The starting design was a nanobody (VHH) modelled against a START-like domain-containing protein from Flavobacteriales.

Target: MHTDKIKYELEFVIHASPQLLYQYISSPSGLSGWYADNVNVQGDIYTFIWDEAEEKAKLLRKKMDELVKFRWLHVEDDSYFEMRIVVDEITKDVSLIITDFADDEIEMQESKMLWNNQIAELKHVLGSI

Starting design: EVQLVESGGGLVQAGGFLRLSCELRGSTFSTAVMAWFRQAPGKEREFVAGMTADGSSYEFVKGRFTISRDNAKSTVYLQMSSLKPEDTAIYFCARLRRSPGGSPRSAADYWGRGTQVTVSS

Modelled complex:
């Protein structure tokens, strides 16, 4: 089903190799370091666990060292969220590009704040390795 | 057992100021993303301000409302200045969901009961 949600992107420079960053955005152990308290995967279904909550997402697409694309199981339109790794050819900076959807401007600002909060944790975890 | 306890609401003249407080009980505050919302009669609840665990602020009533936190007291604040009658609403404290990304579920894992702010002309 076609979505009427607002599509938006965020970009974060991450001080890690594309290979290491991919491990942290794609694997249960990596995601458990910053995105959720625990992550289980069965087939294409990721179960994210934190505190008293559990949410399931379907992995729609993955490309080694480049991207993962998900949809929460409760979502009924064609919206998704995606994490994509790009390397700047000149600076060699590794960036994480987040693609996401929000129902309106207010939800988009909430989601941007939450992404910033969790990316800060990702950076912290990667800096402590 | 998680509770959010708001205080500091009341009646104030236009141009005045108030400071709202919200204490998080029964959960770890230092890692929490905290927010203030408001709902005026007949309107949808709207996001007023938020603060990440590391203290980055997101403020949507530009130049008039400031959010802050005190981790030692497990408390988040909303300093409201230059108040206008259109700021009249019930103000809710919230601990936001931990998952980033758009979702039709809920913006918050926990909501306070709200505190009334009334700004008279």
């Amino acid at each position: 089903m076609h979505t009427d949600k607002i599509k938006y992107e965020l970009e974060f420079v991450i001080h890690a190799s594309p290979q290491l960053l991919y491990q942290y955005i794609s694997s249960p152990s990596g995601l458990s370091g910053w995105y959720a308290d625990n992550v289980n995967v069965q087939g294409d279904i990721y179960t994210f666990i934190w505190d008293e909550a559990e949410e399931k997402a379907k992995l729609l697409r993955k490309k080694m060292d480049e991207l993962v694309k998900f949809r929460w199981l409760h979502v009924e339109d064609d919206s998704y969220f995606e994490m994509r790794i790009v390397v700047d050819e000149i600076t060699k900076d590794v960036s994480l590009i987040i693609t996401d959807f929000a129902d309106d401007e207010i939800e988009m600002q909430e989601s941007k704040m939450l992404w910033n909060n969790q990316i800060a944790e990702l950076k912290h975890v990667l800096g402590s390795i | 057992e998680v509770q959010l306890v708001e205080s500091g609401g009341g009646l104030v003249q236009a141009g005045g100021f108030l400071r709202l407080s919200c204490e998080l009980r029964g959960s770890t505050f230092s890692t929490a993303v905290m927010a203030w919302f408001r709902q005026a009669p007949g309107k949808e609840r709207e996001f007023v301000a938020g603060m990440t665990a590391d203290g980055s602020s997101y403020e949507f009533v530009k130049g008039r409302f400031t959010i802050s936190r005190d981790n030692a007291k497990s408390t988040v604040y909303l300093q409201m200045s230059s108040l206008k009658p259109e700021d009249t609403a019930i103000y809710f404290c919230a601990r936001l969901r931990r998952s980033p990304g758009g979702s039709p579920r809920s913006a918050a894992d926990y909501w306070g009961r709200g505190t009334q702010v009334t700004v008279s002309s």

With each chain numbered sequentially, the binder's framework, CDR1 and CDR2 lay along the target helix carrying E110, M113, L114 and N117. CDR3 reached across to the target's aromatic Y35 and W50 and acidic D37, D51 and E55. All structures and outcomes were computed, not measured. Each design added binder mutations to the reference, the best design so far.

G50K/R95Y changed a CDR2 glycine that grazed target M113 and a CDR3 arginine salt-bridged to target D51. With these mutations, the complex was predicted to be far less stable. No reliable pose emerged; lysine may have crowded the helix, but neither mutation was tested alone.

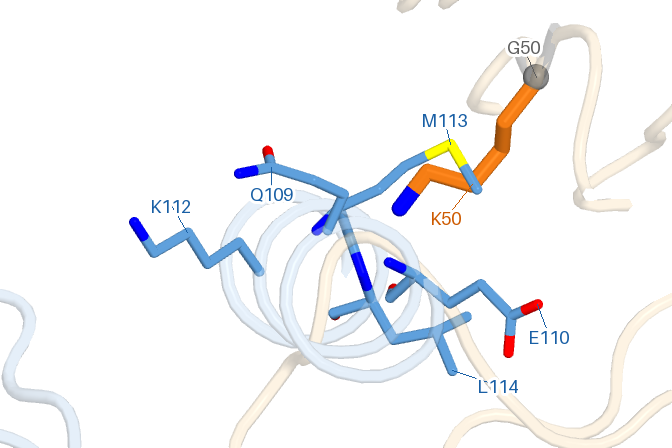
G50K overlaid on the earlier pose near target E110 and M113, with the old side chain gray, the new orange and target residues blue. Throughout, dashed lines are the polar contacts of just the one model drawn; the text counts only contacts that most of the models share.

G50V/L96Y/R105Y altered the same glycine and two CDR3 residues: L96, against target L114, and R105, which paired with target E55 and touched H74. The mutant looked like a large step backward in the prediction. Its placement was uncertain, though extra bulk beside the helix was again a plausible cause.

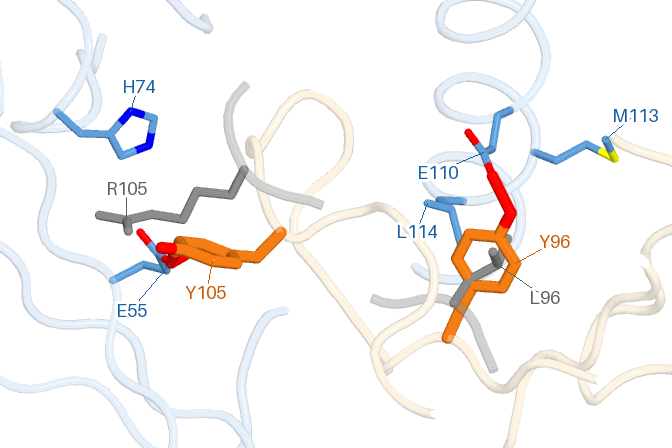
L96Y/R105Y near target E55, H74 and L114.

A53G/R105Y combined that arginine replacement with a change at CDR2 A53, whose backbone hydrogen-bonded to target N117. For predicted binding, the pair was very harmful. G53 lost the bond, Y105 merely rested on target E55, and binder V33 left target L114. Glycine's flexibility may have loosened CDR2.

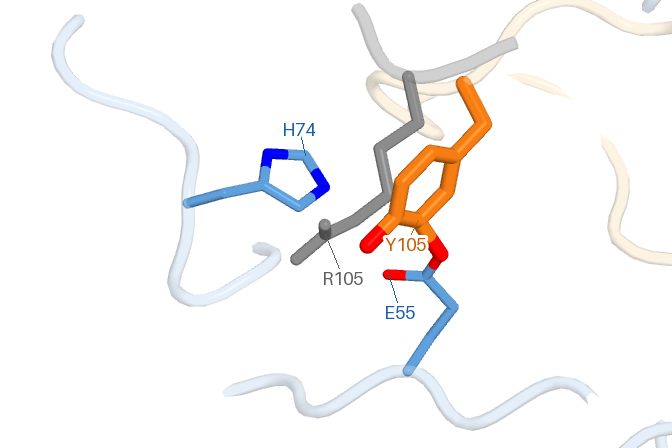
R105Y near target E55 and H74.

T52S/R95H/R105T trimmed a CDR2 threonine touching target N117 and replaced the arginines paired with target D51 and E55. The complex was predicted to be more stable, and this design became the reference. S52 kept its contact, while H95 and T105 had no steady partners. The pose shifted, bringing binder E46 and F60 against target I106 and letting binder R97 take over target D37 from R98. The original salt bridges were thus dispensable here, perhaps because shorter side chains let CDR3 settle differently.

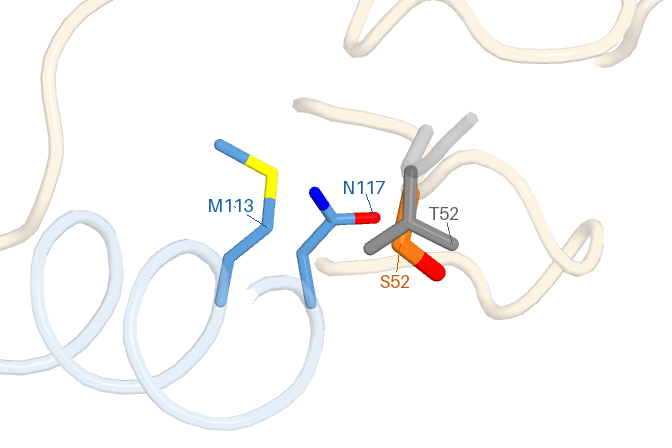
T52S near target M113 and N117.

S56T/S99R/S103P replaced three serines. CDR2 S56 had no steady partner; in CDR3, S99 hydrogen-bonded to target Y35's backbone and lay against Y35 and W50, while S103 skimmed target E55 and H74. The mutant looked like a major setback in the model. R99 kept the aromatic contacts without the hydrogen bond, and P103 met target E55. The lost bond or proline's rigidity may have been responsible.

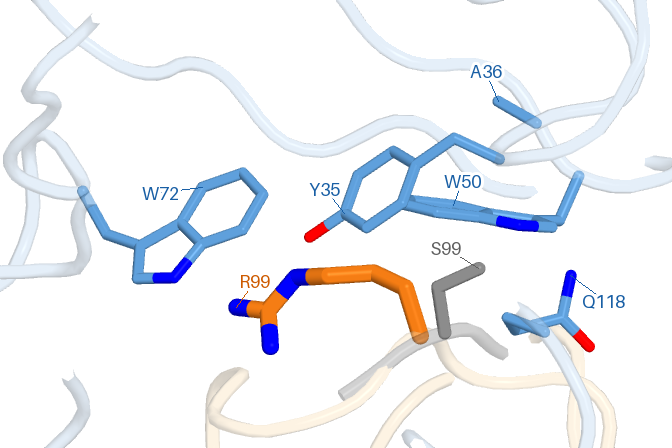
S99R near target Y35, W50 and W72.

R97Y/G101D/G102D altered CDR3, where R97 formed salt bridges with target D37 and D51, the G101 backbone bonded to target W72, and G102 brushed that tryptophan. For predicted binding, the combination was strongly detrimental. Y97 hydrogen-bonded to target D37, D101 sat close to target D100, and binder S99 and P100 lost their bonds to target Y35. Making the loop more negative probably suited this acidic surface poorly.

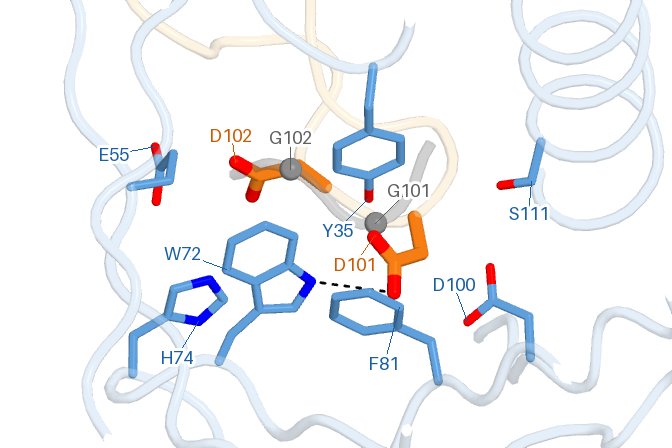
G101D/G102D near target W72, H74 and D100.

V33I/Y58F changed CDR1 V33, against target M113 and N117, and CDR2 Y58, which touched target M113 and hydrogen-bonded to N116. The resulting complex was predicted to be less stable. I33 added target L114 and F58 added target K112, but the N116 bond disappeared, as did binder S99's bond to target Y35. Extra nonpolar contact apparently did not compensate.

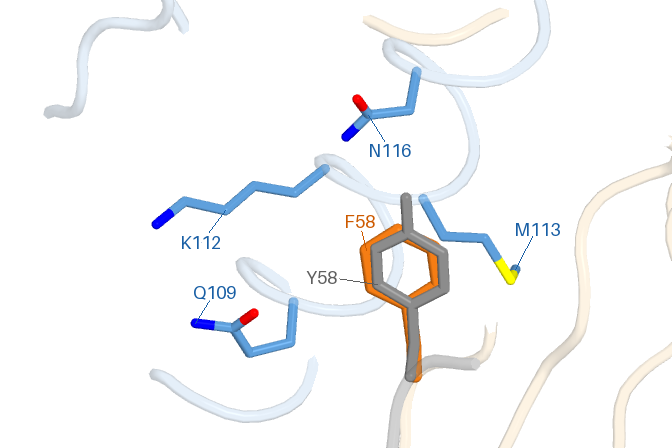
Y58F near target K112, M113 and N116.

A53N/Y58N replaced the CDR2 residues bonded to target N117 and N116, respectively. The modelled mutant looked much worse. N53 gained hydrogen bonds to target N117 and E121, but N58 scarcely reached the helix, and binder F47 left target I106. Losing the aromatic ring over target M113 probably outweighed the new bonds.

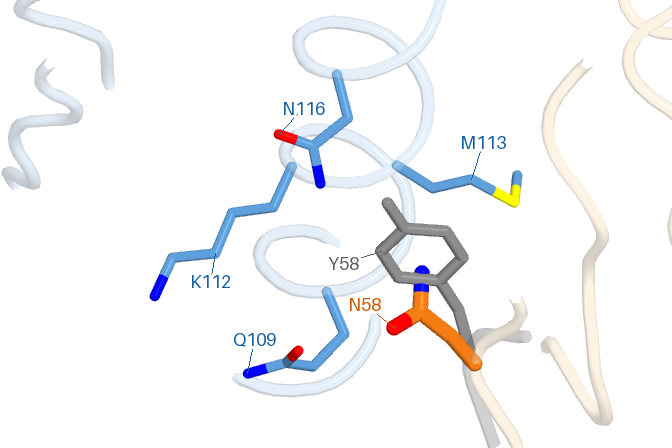
Y58N near target Q109, M113 and N116.

V33Y/R97M/Y110R changed the valine on the helix, the arginine bridging target D37 and D51, and CDR3 Y110, hydrogen-bonded to target D51. For predicted binding, these mutations were very damaging. Y33 added target L114 and R110 paired with target D51, but M97 only touched that aspartate, and binder F47 left target M113. A charge at binder position 110 seemingly could not replace one at 97, although the bulky Y33 may also have contributed.

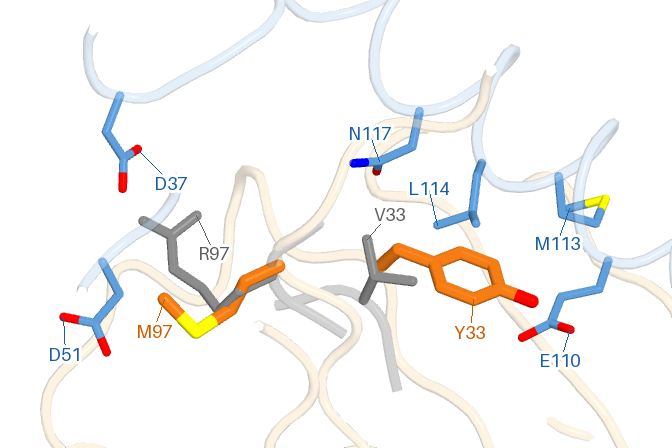
V33Y/R97M near target D37, D51, M113 and N117.

G101K/S106F enlarged the glycine bonded to target W72 and a CDR3 serine with no lasting contact. With both mutations, the complex was expected to be much less stable. The binder could not be placed reliably, so contacts offered no explanation.

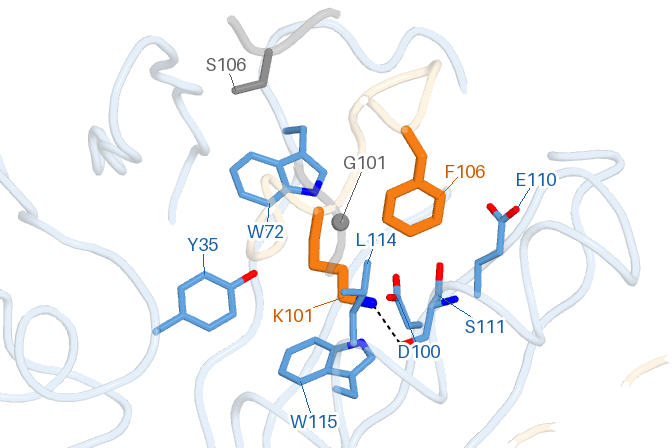
G101K/S106F near target W72, D100 and E110.

Y58N/R98N/G101L replaced the tyrosine on target M113 and N116, a CDR3 arginine now paired with target E110, and the glycine at target W72. This mutant looked like a steep decline in the prediction. No dependable pose resulted, possibly because the tyrosine ring was missing or leucine did not fit the loop.

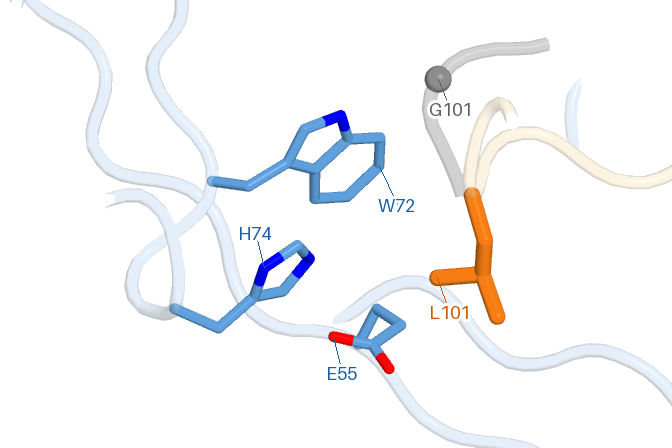
G101L near target E55, W72 and H74.

R98Q/S106T changed the same arginine at target E110 and the unengaged CDR3 serine. For predicted binding, the pair was beneficial, and it was carried forward into the reference. Q98 lay against target W50 and E55, while T106 had no steady partner. Binder F60, S103 and T105 gained contacts with target Q109, K5 and H74, respectively. Glutamine may have seated the loop better, although its effect was not separated from threonine's.

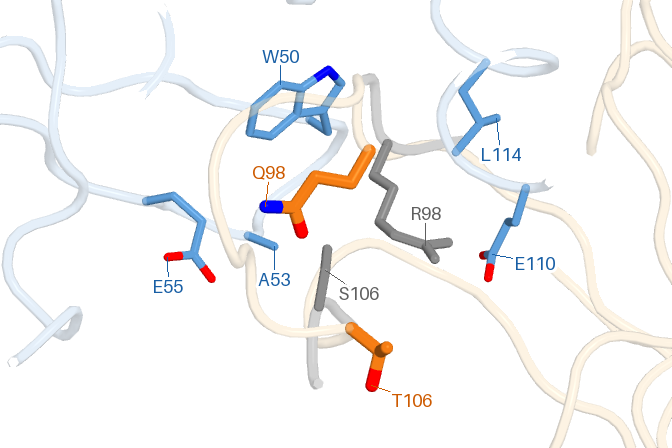
R98Q/S106T near target W50, E55 and E110.

R97K/P100K replaced the arginine between target D37 and D51 and a CDR3 proline that touched target L114 and W115 and bonded through its backbone to target Y35. The complex was computed to be far less stable. K97 retained only target D51, K100 moved to target W50 and W72, and binder S99 lost its aromatic neighbours. Charge alone may not have replaced arginine's forked head group, and proline probably shaped the loop.

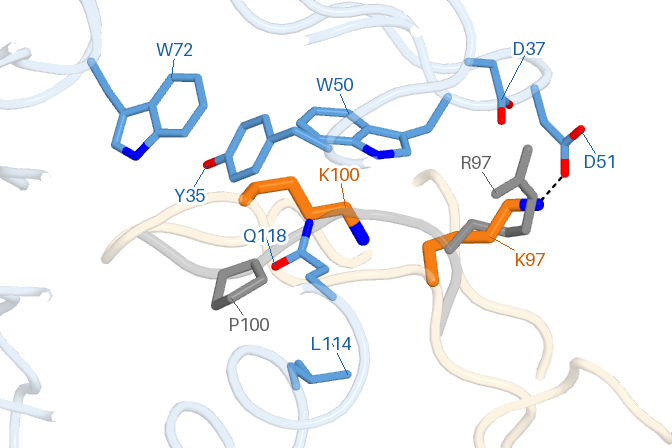
R97K/P100K near target D37, W50, D51 and W72.

S52L/G101I/Y110K changed the residues contacting target N117, W72 and D51, respectively. In the model, the mutant looked like a large step backward. L52 spread along the helix, but I101 and K110 lost their predecessors' hydrogen bonds. The pose shifted and binder A53 released target N117, suggesting that the larger side chains displaced the loops.

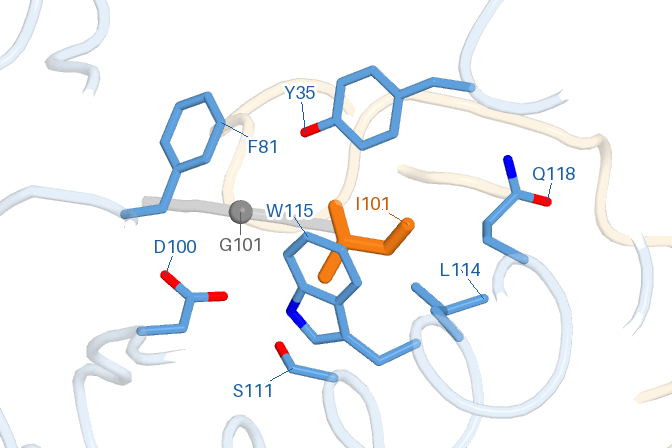
G101I near target Y35, L114 and W115.

V33I/S52E/R97L altered two residues resting on target N117 and the arginine paired with target D37 and D51. For predicted binding, the set was very harmful. I33 and E52 touched more of the helix, while L97 met target D51 without a salt bridge. The missing positive charge was a likely cause.

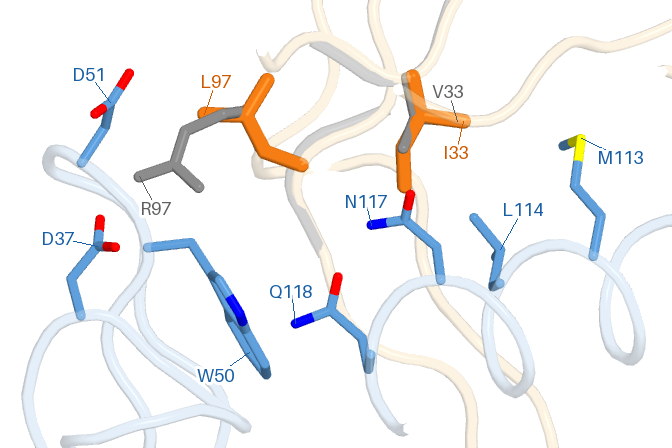
V33I/R97L near target D37, D51, L114 and N117.

Q98Y/T105H replaced the glutamine on target W50 and E55 and a threonine that now hydrogen-bonded to target E55 and touched H74. The complex was predicted to lose much of its stability. In a shifted pose, Y98 reached target L114 and Q118, H105 only grazed target E110, and binder S99 left target Y35. The rings may have forced CDR3 to rearrange.

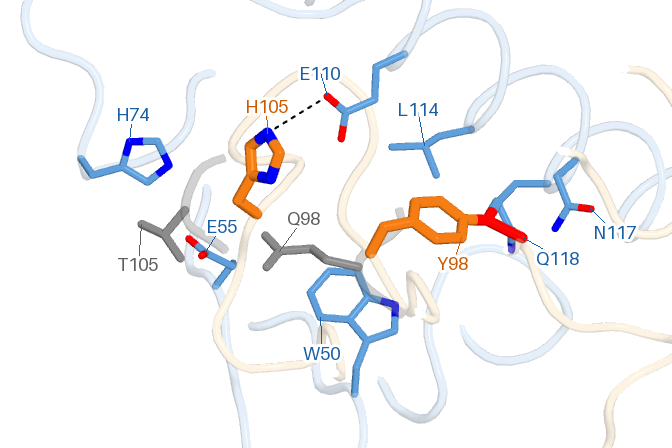
Q98Y/T105H near target W50, E55, H74 and L114.

G101Y/S103T/P104L changed the glycine bonded to target W72, the serine bonded to target K5 and H74, and a CDR3 proline lightly touching target W72 and H74. The mutant looked far poorer in the prediction. Its pose was unresolved, consistent with, but not proof of, a need for glycine at binder position 101.

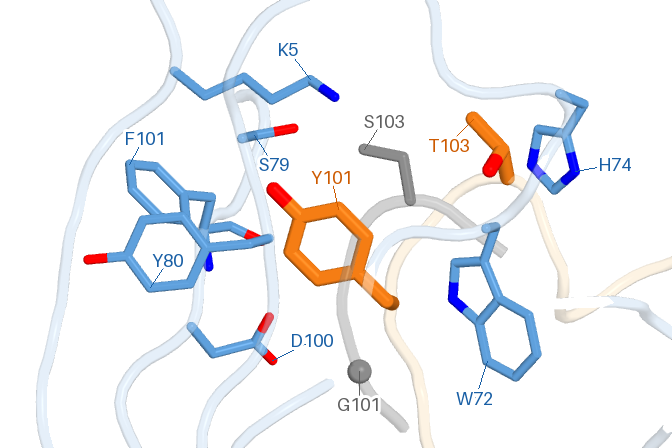
G101Y/S103T overlaid on the earlier pose near target K5, W72 and H74.

The best design overall carried T52S/R95H/R98Q/R105T/S106T. Its interface was confidently modelled and predicted to be far better than the starting one.

Final design: EVQLVESGGGLVQAGGFLRLSCELRGSTFSTAVMAWFRQAPGKEREFVAGMSADGSSYEFVKGRFTISRDNAKSTVYLQMSSLKPEDTAIYFCAHLRQSPGGSPTTAADYWGRGTQVTVSS

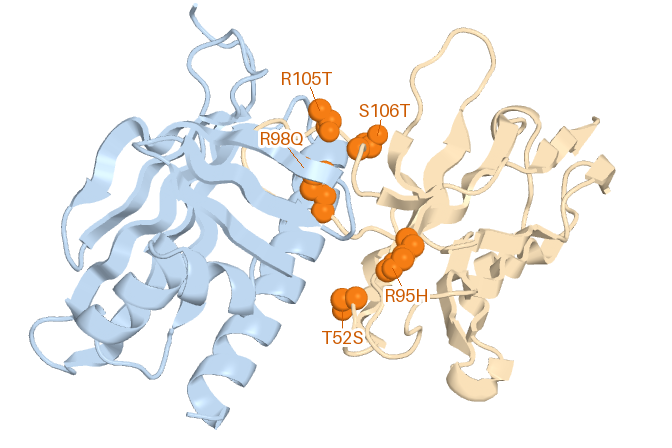
The final complex, with the target pale blue, the binder pale orange and side chains that differ from the start as orange spheres.

Because mutations always came in groups, preferences at single positions remained inferences. Along the target helix, the predictions favored binder aromatics F37, F47, F60 and Y58, the last with its hydroxyl bonded to target N116, alongside compact residues at 33, 50, 52 and 53. In CDR3, they favored R97 between target D37 and D51, Y110 bonded to target D51, and neutral, polar Q98 and T105 near target E55. Binder S99, P100, G101, G102 and S103 formed a compact, hydrogen-bonding stretch against the target's aromatic residues. The predictions argued against enlarging that stretch, placing negative charge near target D100, replacing binder R97, or giving up established hydrogen bonds for extra nonpolar contact.